Minibinder substitutions against glutathione S-transferase

Target, glutathione S-transferase: MKLYFSPLACSLAPRIALYEAGAEVSYVEVDLKTKRTEDGADYRAIHPLALVPALELPGGELVTENAAILQLIADRSPEAGLAPRDALGRARIQEWLSFVGTELHKALYSPLLSAEAPAEMKAYVLTKAGSRLGRVADRLEGREFLLDRFSVADAYLVTVLNWSQVTPIDLAAWPAITAYQARLQGRPSVARAMAEERERYVRALKRREEPAAAPAAPAPSAGR

Starting minibinder: MLYVRYIALDKNGKEVGPPEEFFIDDKVKDDEEFLEELAEFEAKIFGPKNGERKLKVFKVIEKD

Co-folded model of the target and the binder:
Amino acid sequence: MKLYFSPLACSLAPRIALYEAGAEVSYVEVDLKTKRTEDGADYRAIHPLALVPALELPGGELVTENAAILQLIADRSPEAGLAPRDALGRARIQEWLSFVGTELHKALYSPLLSAEAPAEMKAYVLTKAGSRLGRVADRLEGREFLLDRFSVADAYLVTVLNWSQVTPIDLAAWPAITAYQARLQGRPSVARAMAEERERYVRALKRREEPAAAPAAPAPSAGR
Amino acid sequence: MLYVRYIALDKNGKEVGPPEEFFIDDKVKDDEEFLEELAEFEAKIFGPKNGERKLKVFKVIEKD
């Protein structure tokens, strides 16, 4: 398998899930500004919208969309226990993947991370943060994970929550989320994924000779 | 497993909060300048939001 990713973008979630699965994977970095893979290919020839993640299967079939890729990883490695298999359990994992992907990732974080979004749009979007993150905090109260055990929904959630620091969102307002994030950052699959992609991100900033100001650029979210 | 440990300092050089740690790959363990850059990134991006912050970086720590 091959995962096309951008450092600390939403493609971190399938990296975490693939580490949990013990899958043998080639990871290919995509520069989302130039639309080039690290081996020089035109990424637009691979993904029509030049988005990450994209998962290439051994037969050459490409799967896109983070929620679909995450469910596929879970289904291909049932022994890893990354998703429930019963009817209600499958509905619950899909519910949380959809919530993270729509209400958090695309409706809340993507506009806040966009260099192109107008300031008025960002201000409006921020009015939604309390209800959406409050929903997550309520769910995590008395729980280690979104479901009964670590799942691909947690891989997606931890990835999206990582972006909070480059937005006006302060997770300290939700202690259950802050505690959750600290727990997940200590999980081996998350720690390994973060170590790899932090290194790549910082090396990329050095190559561009970015100003000494914080790397608050939109790069972590650009990949979906 | 290898970690970088660091602690935030205030503008007067006084330690603020508990030490923090993050996992590193073994391949970067001997690059002290890069380890400091990683710690600055971690503290800026994933640490508590505040104004300017200086760091006291403890080098690589091995944990089981």

All structures and binding effects described here were predicted by computation, and none was measured.

Trial 1. Phe22→Asp/Phe41→Leu was predicted to be damaging relative to the starting design, which remained the parent sequence, meaning the best design so far. Binder Phe22, on the second strand, had rested against target Arg198, while Phe41, on the helix, had touched target Leu8, Arg198, Tyr201, Val202 and Pro215. The variant could not be placed reliably, possibly because it gave up aromatic packing at both positions.

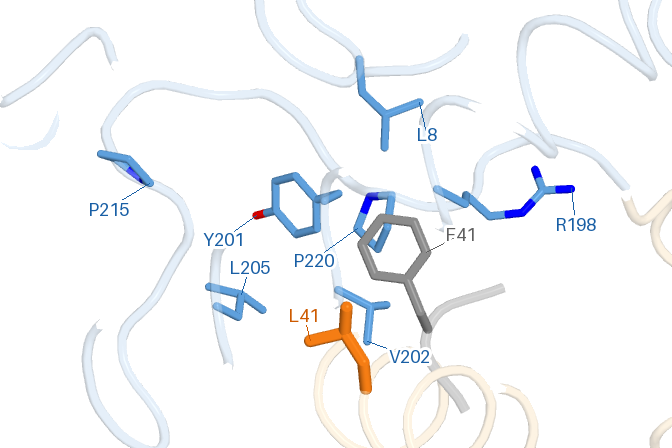
Phe41→Leu, with the old side chain in gray, the new one in orange and target residues, including Arg198, Tyr201 and Val202, in blue. Throughout, dashed lines are the polar contacts of just the one model drawn; some don't hold up in repeat predictions, and the text doesn't count them.

Trial 2. For Phe23→Asn/Phe34→Arg, the predicted effect was damaging. Binder Phe23, on the second strand, had covered target Ala191, Arg192 and Ala195, and helical Phe34 had lain against target Glu199, Val202 and Arg203. No dependable complex emerged, and polar replacements may have suited these packing sites poorly.

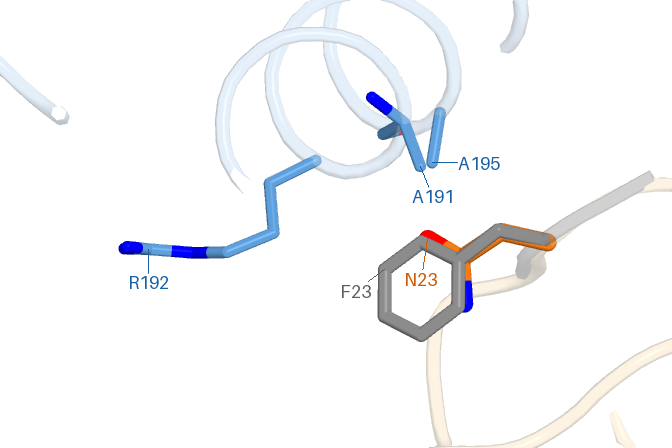
Phe23→Asn, overlaid on the parent pose, with target Ala191, Arg192 and Ala195.

Trial 3. Phe23→Pro/Pro48→Leu was predicted to be strongly advantageous, and both substitutions entered the parent sequence. Binder Pro23 lost contact with target Arg192 but kept Ala191, Ala195 and a backbone hydrogen bond to Arg198. In the binder helix, Pro48 had grazed target Gln165, whereas Leu48 made no consistent contact. Binder Phe41 gained target Leu205, and binder Phe46 lost target Met194. Proline may have stiffened the strand, or its removal may have eased the helix, but the two effects were not separated.

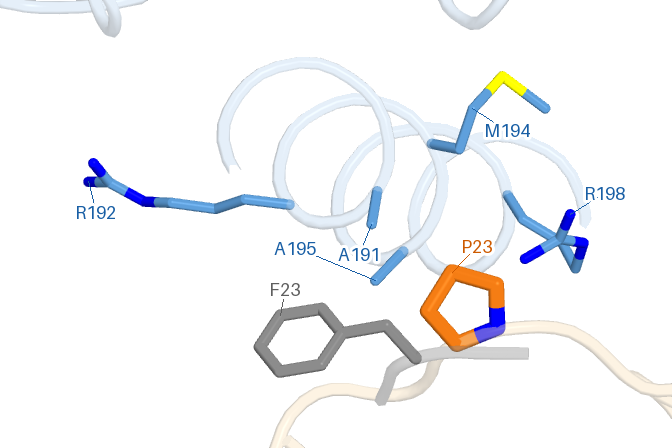
Phe23→Pro beside target Ala191, Arg192, Met194, Ala195 and Arg198.

Trial 4. On its own, Phe34→Lys was predicted to be severely damaging. The binder's ring had packed against target Glu199, Val202 and Arg203, and without it no reliable binding mode was found. Despite the charges there, this site appeared to need a broad nonpolar face that lysine could not supply.

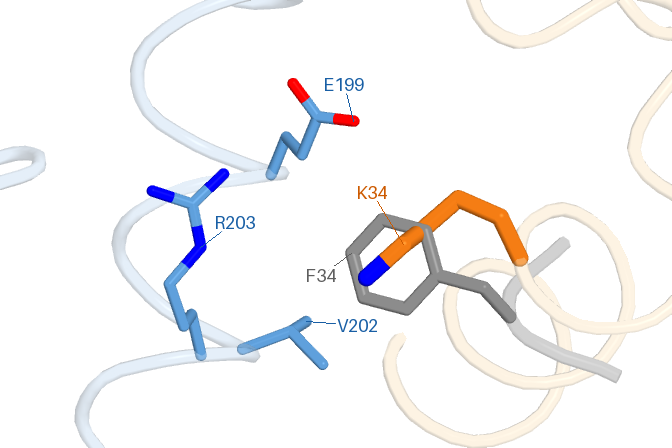
Phe34→Lys with target Glu199, Val202 and Arg203.

Trial 5. Asp31→Val/Phe34→Tyr came out as highly damaging in the prediction. Binder Asp31, in a loop, had held no stable target contact, and the variant's placement was uncertain. The tyrosine hydroxyl may have fitted poorly where the binder's ring met target Glu199, Val202 and Arg203, or valine may have disturbed the loop.

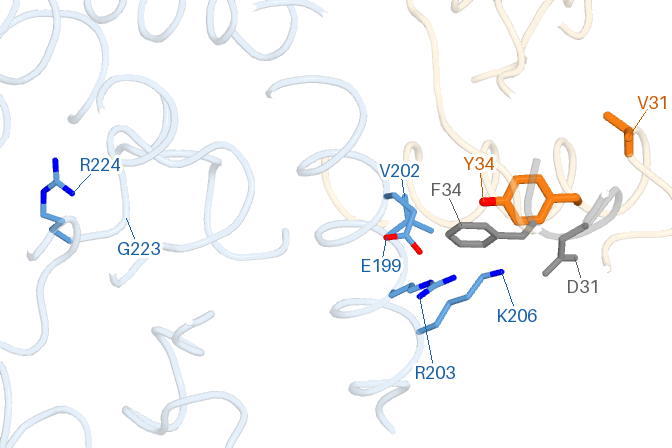
Asp31→Val/Phe34→Tyr with target residues including Glu199, Val202, Arg203 and Lys206.

Trial 6. Pro23→Phe/Phe46→Gln was predicted to be very damaging. Binder Pro23 had sat against target Ala191 and Ala195, and helical Phe46 against target Gln165. The variant had no well-defined bound position. This fitted a preference for proline at binder position 23, although the glutamine could also have been responsible.

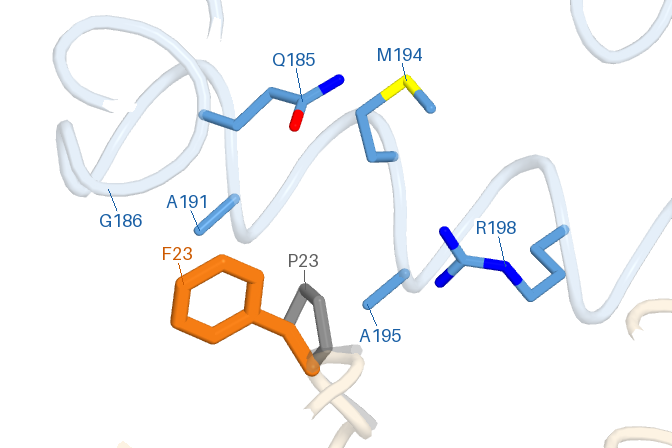
Pro23→Phe with target residues including Ala191, Met194, Ala195 and Arg198.

Trial 7. The prediction for Asp31→Glu/Leu38→Lys was strongly damaging. Leu38, on the binder helix, had contacted target Arg198 and Val202, while binder Asp31 had lacked a steady partner. The new contacts could not be assigned, but a positive charge in place of a hydrophobic group beside the target arginine was a plausible cause.

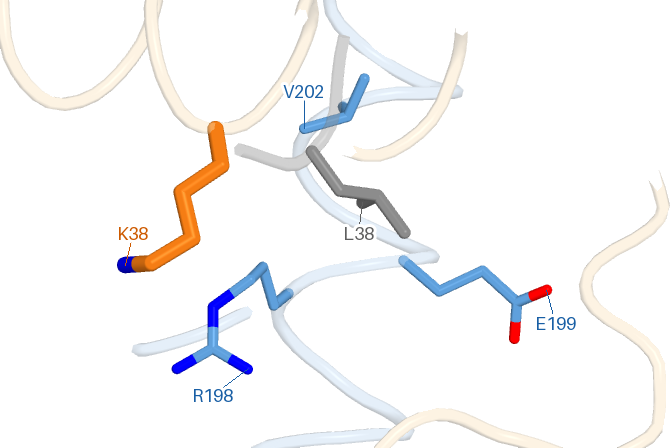
Leu38→Lys, overlaid on the parent pose, with target Arg198, Glu199 and Val202.

Trial 8. Together, Pro23→Phe/Glu42→Asp were predicted to be severely damaging. Binder Phe23 kept target Ala191 and the backbone hydrogen bond to Arg198 but lost Ala195. Glu42, on the binder helix, had packed against target Arg198 and formed a salt bridge with it, whereas Asp42 only brushed it. Aspartate was probably too short for that pairing, though either substitution could have driven the result.

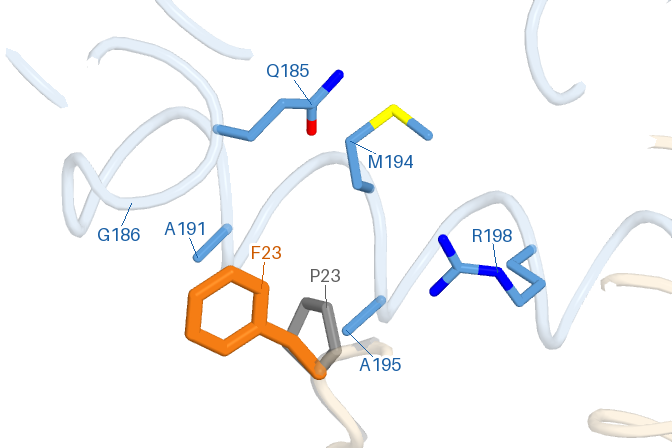
Pro23→Phe near target Gln185, Gly186, Ala191, Met194, Ala195 and Arg198.

Trial 9. Asp31→Ala/Phe41→Ile had a large damaging effect in the prediction. Binder Phe41 had spanned target Leu8, Arg198, Tyr201, Val202 and Leu205, and the variant gave no trustworthy complex. A smaller, branched side chain probably could not cover that surface, although the loss of binder Asp31 may have contributed.

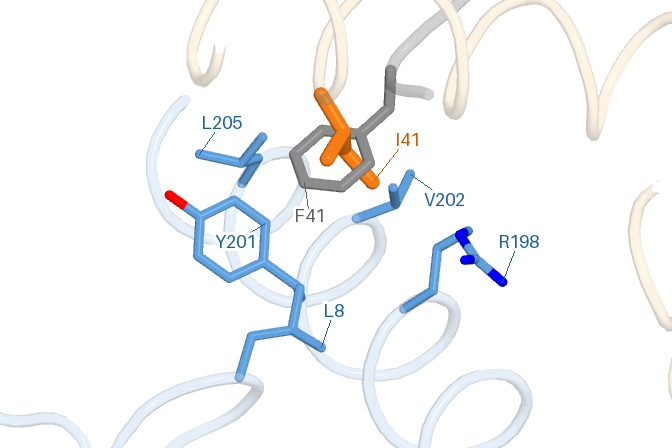
Phe41→Ile, overlaid on the parent pose, with target Leu8, Arg198, Tyr201, Val202 and Leu205.

Trial 10. Phe34→Val/Phe46→Tyr was predicted to be highly damaging, and the binding geometry was left unresolved. Valine may have been too short to replace binder Phe34 against target Glu199, Val202 and Arg203. The effect of adding a hydroxyl to the ring beside target Gln165 could not be judged separately.

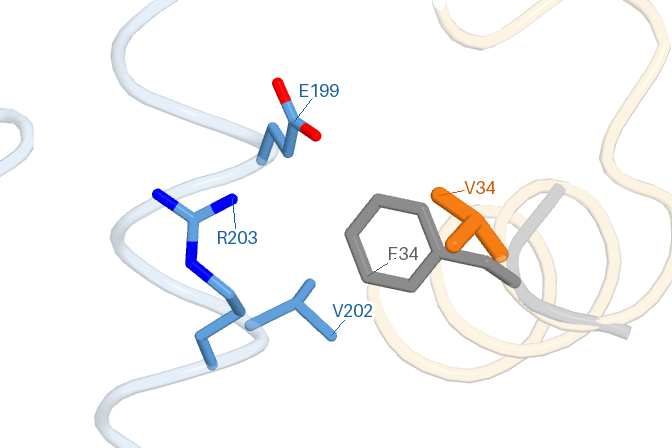
Phe34→Val with target Glu199, Val202 and Arg203.

Trial 11. With Asp31→Trp/Glu37→Asp, the predicted effect was very damaging. Glu37, on the binder helix, had lain along target Lys206 in a salt bridge. No reliable arrangement was obtained, so a shortened reach to that lysine and an awkwardly bulky residue in the binder loop both remained possible explanations.

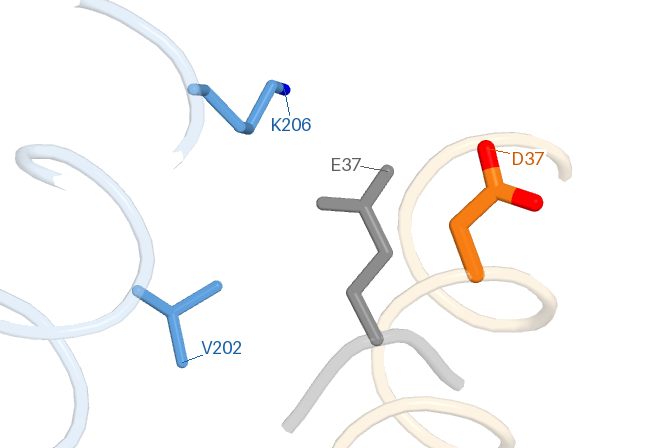
Glu37→Asp, overlaid on the parent pose, with target Val202 and Lys206.

Trial 12. Val28→Asp/Phe46→Leu was predicted to be advantageous, and the pair was carried forward. In the binder loop, Val28 had only skimmed target Glu199 and Arg203. Asp28 formed a salt bridge with that arginine, as did binder Asp31, although Asp28 also lay near the like charge of target Glu199. Binder Leu46 gave up steady contact with target Gln165. Also lost were the backbone hydrogen bond from binder Pro23 to target Arg198 and the salt bridges from binder Lys27 and Glu37 to target Glu196 and Lys206, respectively. The new charge pairing may have outweighed these losses, but neither substitution was tested alone.

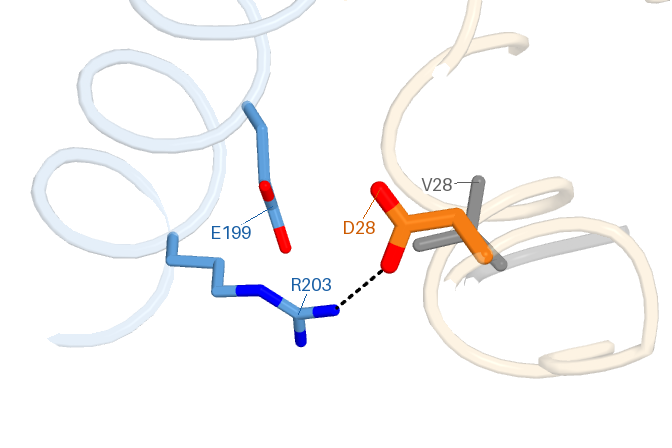
Val28→Asp with target Glu199 and Arg203.

Trial 13. Pro23→Ala/Lys27→Asp was severely damaging according to the prediction. Binder Pro23 had touched target Ala191, and Lys27, in the binder loop, had formed a salt bridge with target Glu199. The variant could not be positioned with confidence. Reversing the charge probably turned attraction into repulsion, while alanine may have loosened the strand.

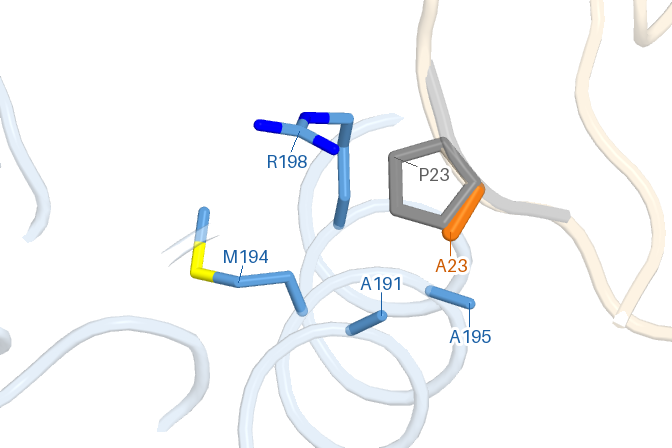
Pro23→Ala, overlaid on the parent pose, with target Ala191, Met194, Ala195 and Arg198.

Trial 14. The single substitution Asp25→Gln was predicted to be advantageous and joined the parent sequence. Asp25, in the binder loop, had held a negative charge close to target Glu196. Neutral Gln25 instead packed against target Ala195 and Glu196 and hydrogen-bonded to Glu199. Less repulsion and added packing probably explained the gain, even though binder Lys27 now lay near the like charge of target Arg203.

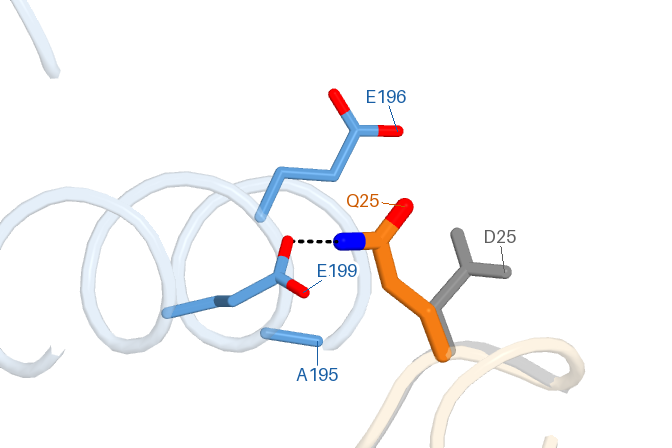
Asp25→Gln with target Ala195, Glu196 and Glu199.

Trial 15. Gln25→Thr was predicted to be tolerated, with essentially no change, and the parent sequence kept glutamine. Binder Thr25 still lay against target Ala195 and Glu196 but made no hydrogen bond to Glu199. Binder Asp28 gained packing with target Glu199, and binder Lys27 was no longer close to target Arg203. Neutrality and packing therefore seemed to matter more here than the hydrogen bond.

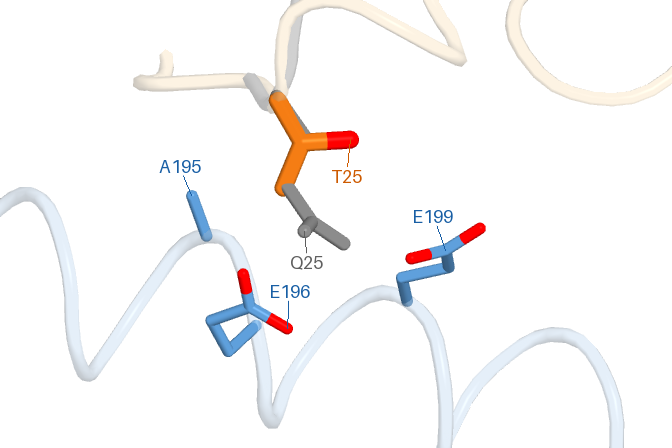
Gln25→Thr with target Ala195, Glu196 and Glu199.

Trial 16. Leu38→Phe alone was predicted to be strongly damaging. Both side chains contacted target Arg198, but binder Phe34 lost target Val202. Binder Phe22 gained target Met194, and binder Glu37 formed a salt bridge with target Arg203. The ring may have displaced its neighbours, suggesting that this site depended on leucine's shape as well as its hydrophobicity.

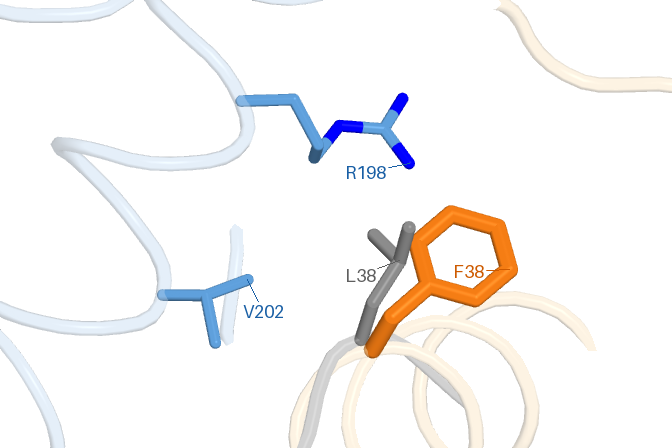
Leu38→Phe with target Arg198 and Val202.

Trial 17. For Leu38→Ile/Glu42→Lys, the prediction was highly damaging. Both binder positions had engaged target Arg198, Leu38 by packing and Glu42 by a salt bridge, and the variant had no convincing bound orientation. Lysine would be expected to repel the arginine, and β-branched isoleucine may have fitted the helix less well.

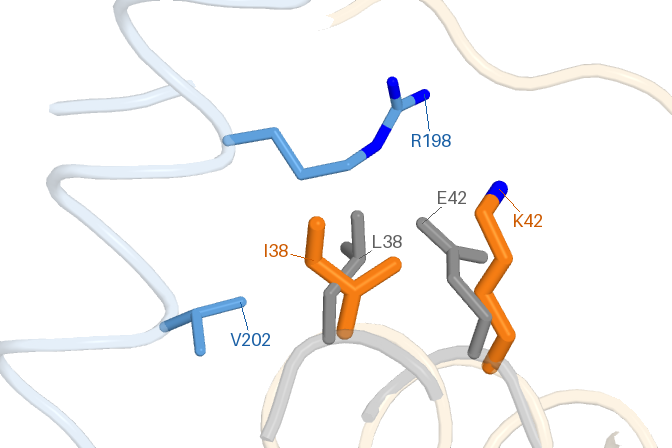
Leu38→Ile/Glu42→Lys, overlaid on the parent pose, with target Arg198 and Val202.

Trial 18. Met1→Glu/Leu38→Val was predicted to be severely damaging. Met1, on the binder's first strand, had rested on target Ala191 and Arg192, and binder Leu38 on target Arg198. The new complex was too uncertain to interpret, but either substitution could have removed useful nonpolar contact.

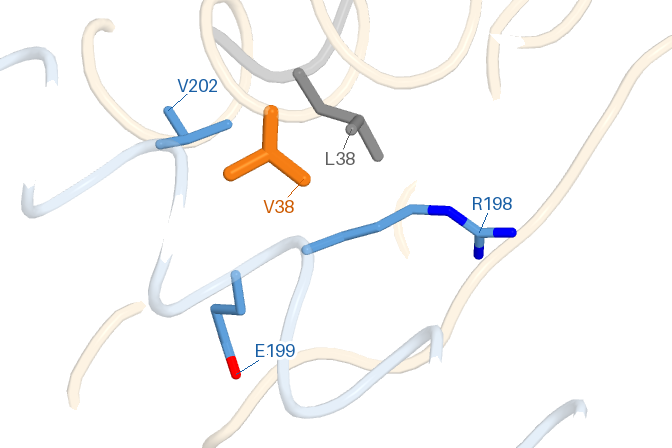
Leu38→Val with target Arg198, Glu199 and Val202.

The best design overall came from trial 14. It carried Phe23→Pro/Asp25→Gln/Val28→Asp/Phe46→Leu/Pro48→Leu, a combination predicted to be strongly advantageous over the start, and its interface was modelled with confidence.

Final minibinder: MLYVRYIALDKNGKEVGPPEEFPIQDKDKDDEEFLEELAEFEAKILGLKNGERKLKVFKVIEKD

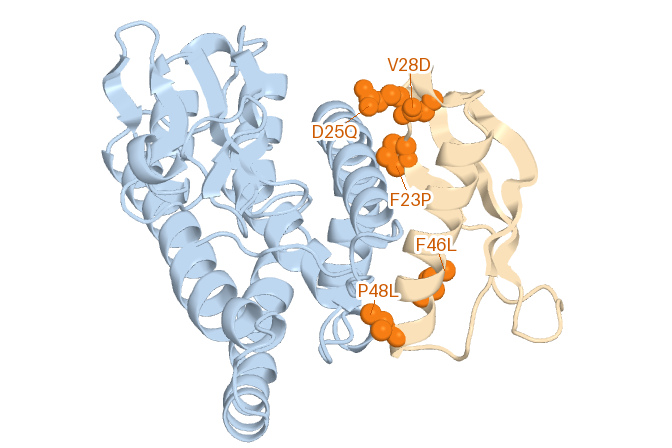
The final complex, with the target in pale blue, the binder in pale orange and side chains that differ from the start as orange spheres.

The predictions favored a binder that laid closely fitted hydrophobic side chains along the target's helical stretch from Ala191 to Lys206. Binder Phe34 covered target Glu199, Val202 and Arg203, binder Phe41 covered target Tyr201, Val202 and Leu205, and binder Phe22 and Leu38 met target Arg198. Single substitutions supported phenylalanine at 34 and leucine at 38. The case for the other rings, and for binder Met1 and Pro23 beside target Ala191, rested on paired changes.

Around this core, the favored designs had binder Glu42 facing target Arg198, binder Asp28 and Asp31 facing target Arg203, and binder Lys27 facing target Glu199, with neutral glutamine or threonine at binder position 25. Binder Lys49 hydrogen-bonded to the backbone of target Ser164, Thr167 and Ile169 but was never varied. The predictions argued against an acid beside target Glu196, a charge in the hydrophobic core or a bulkier residue at binder position 38. With less certainty, they also disfavored shrinking the core side chains and shortening or reversing the charged residues that formed salt bridges.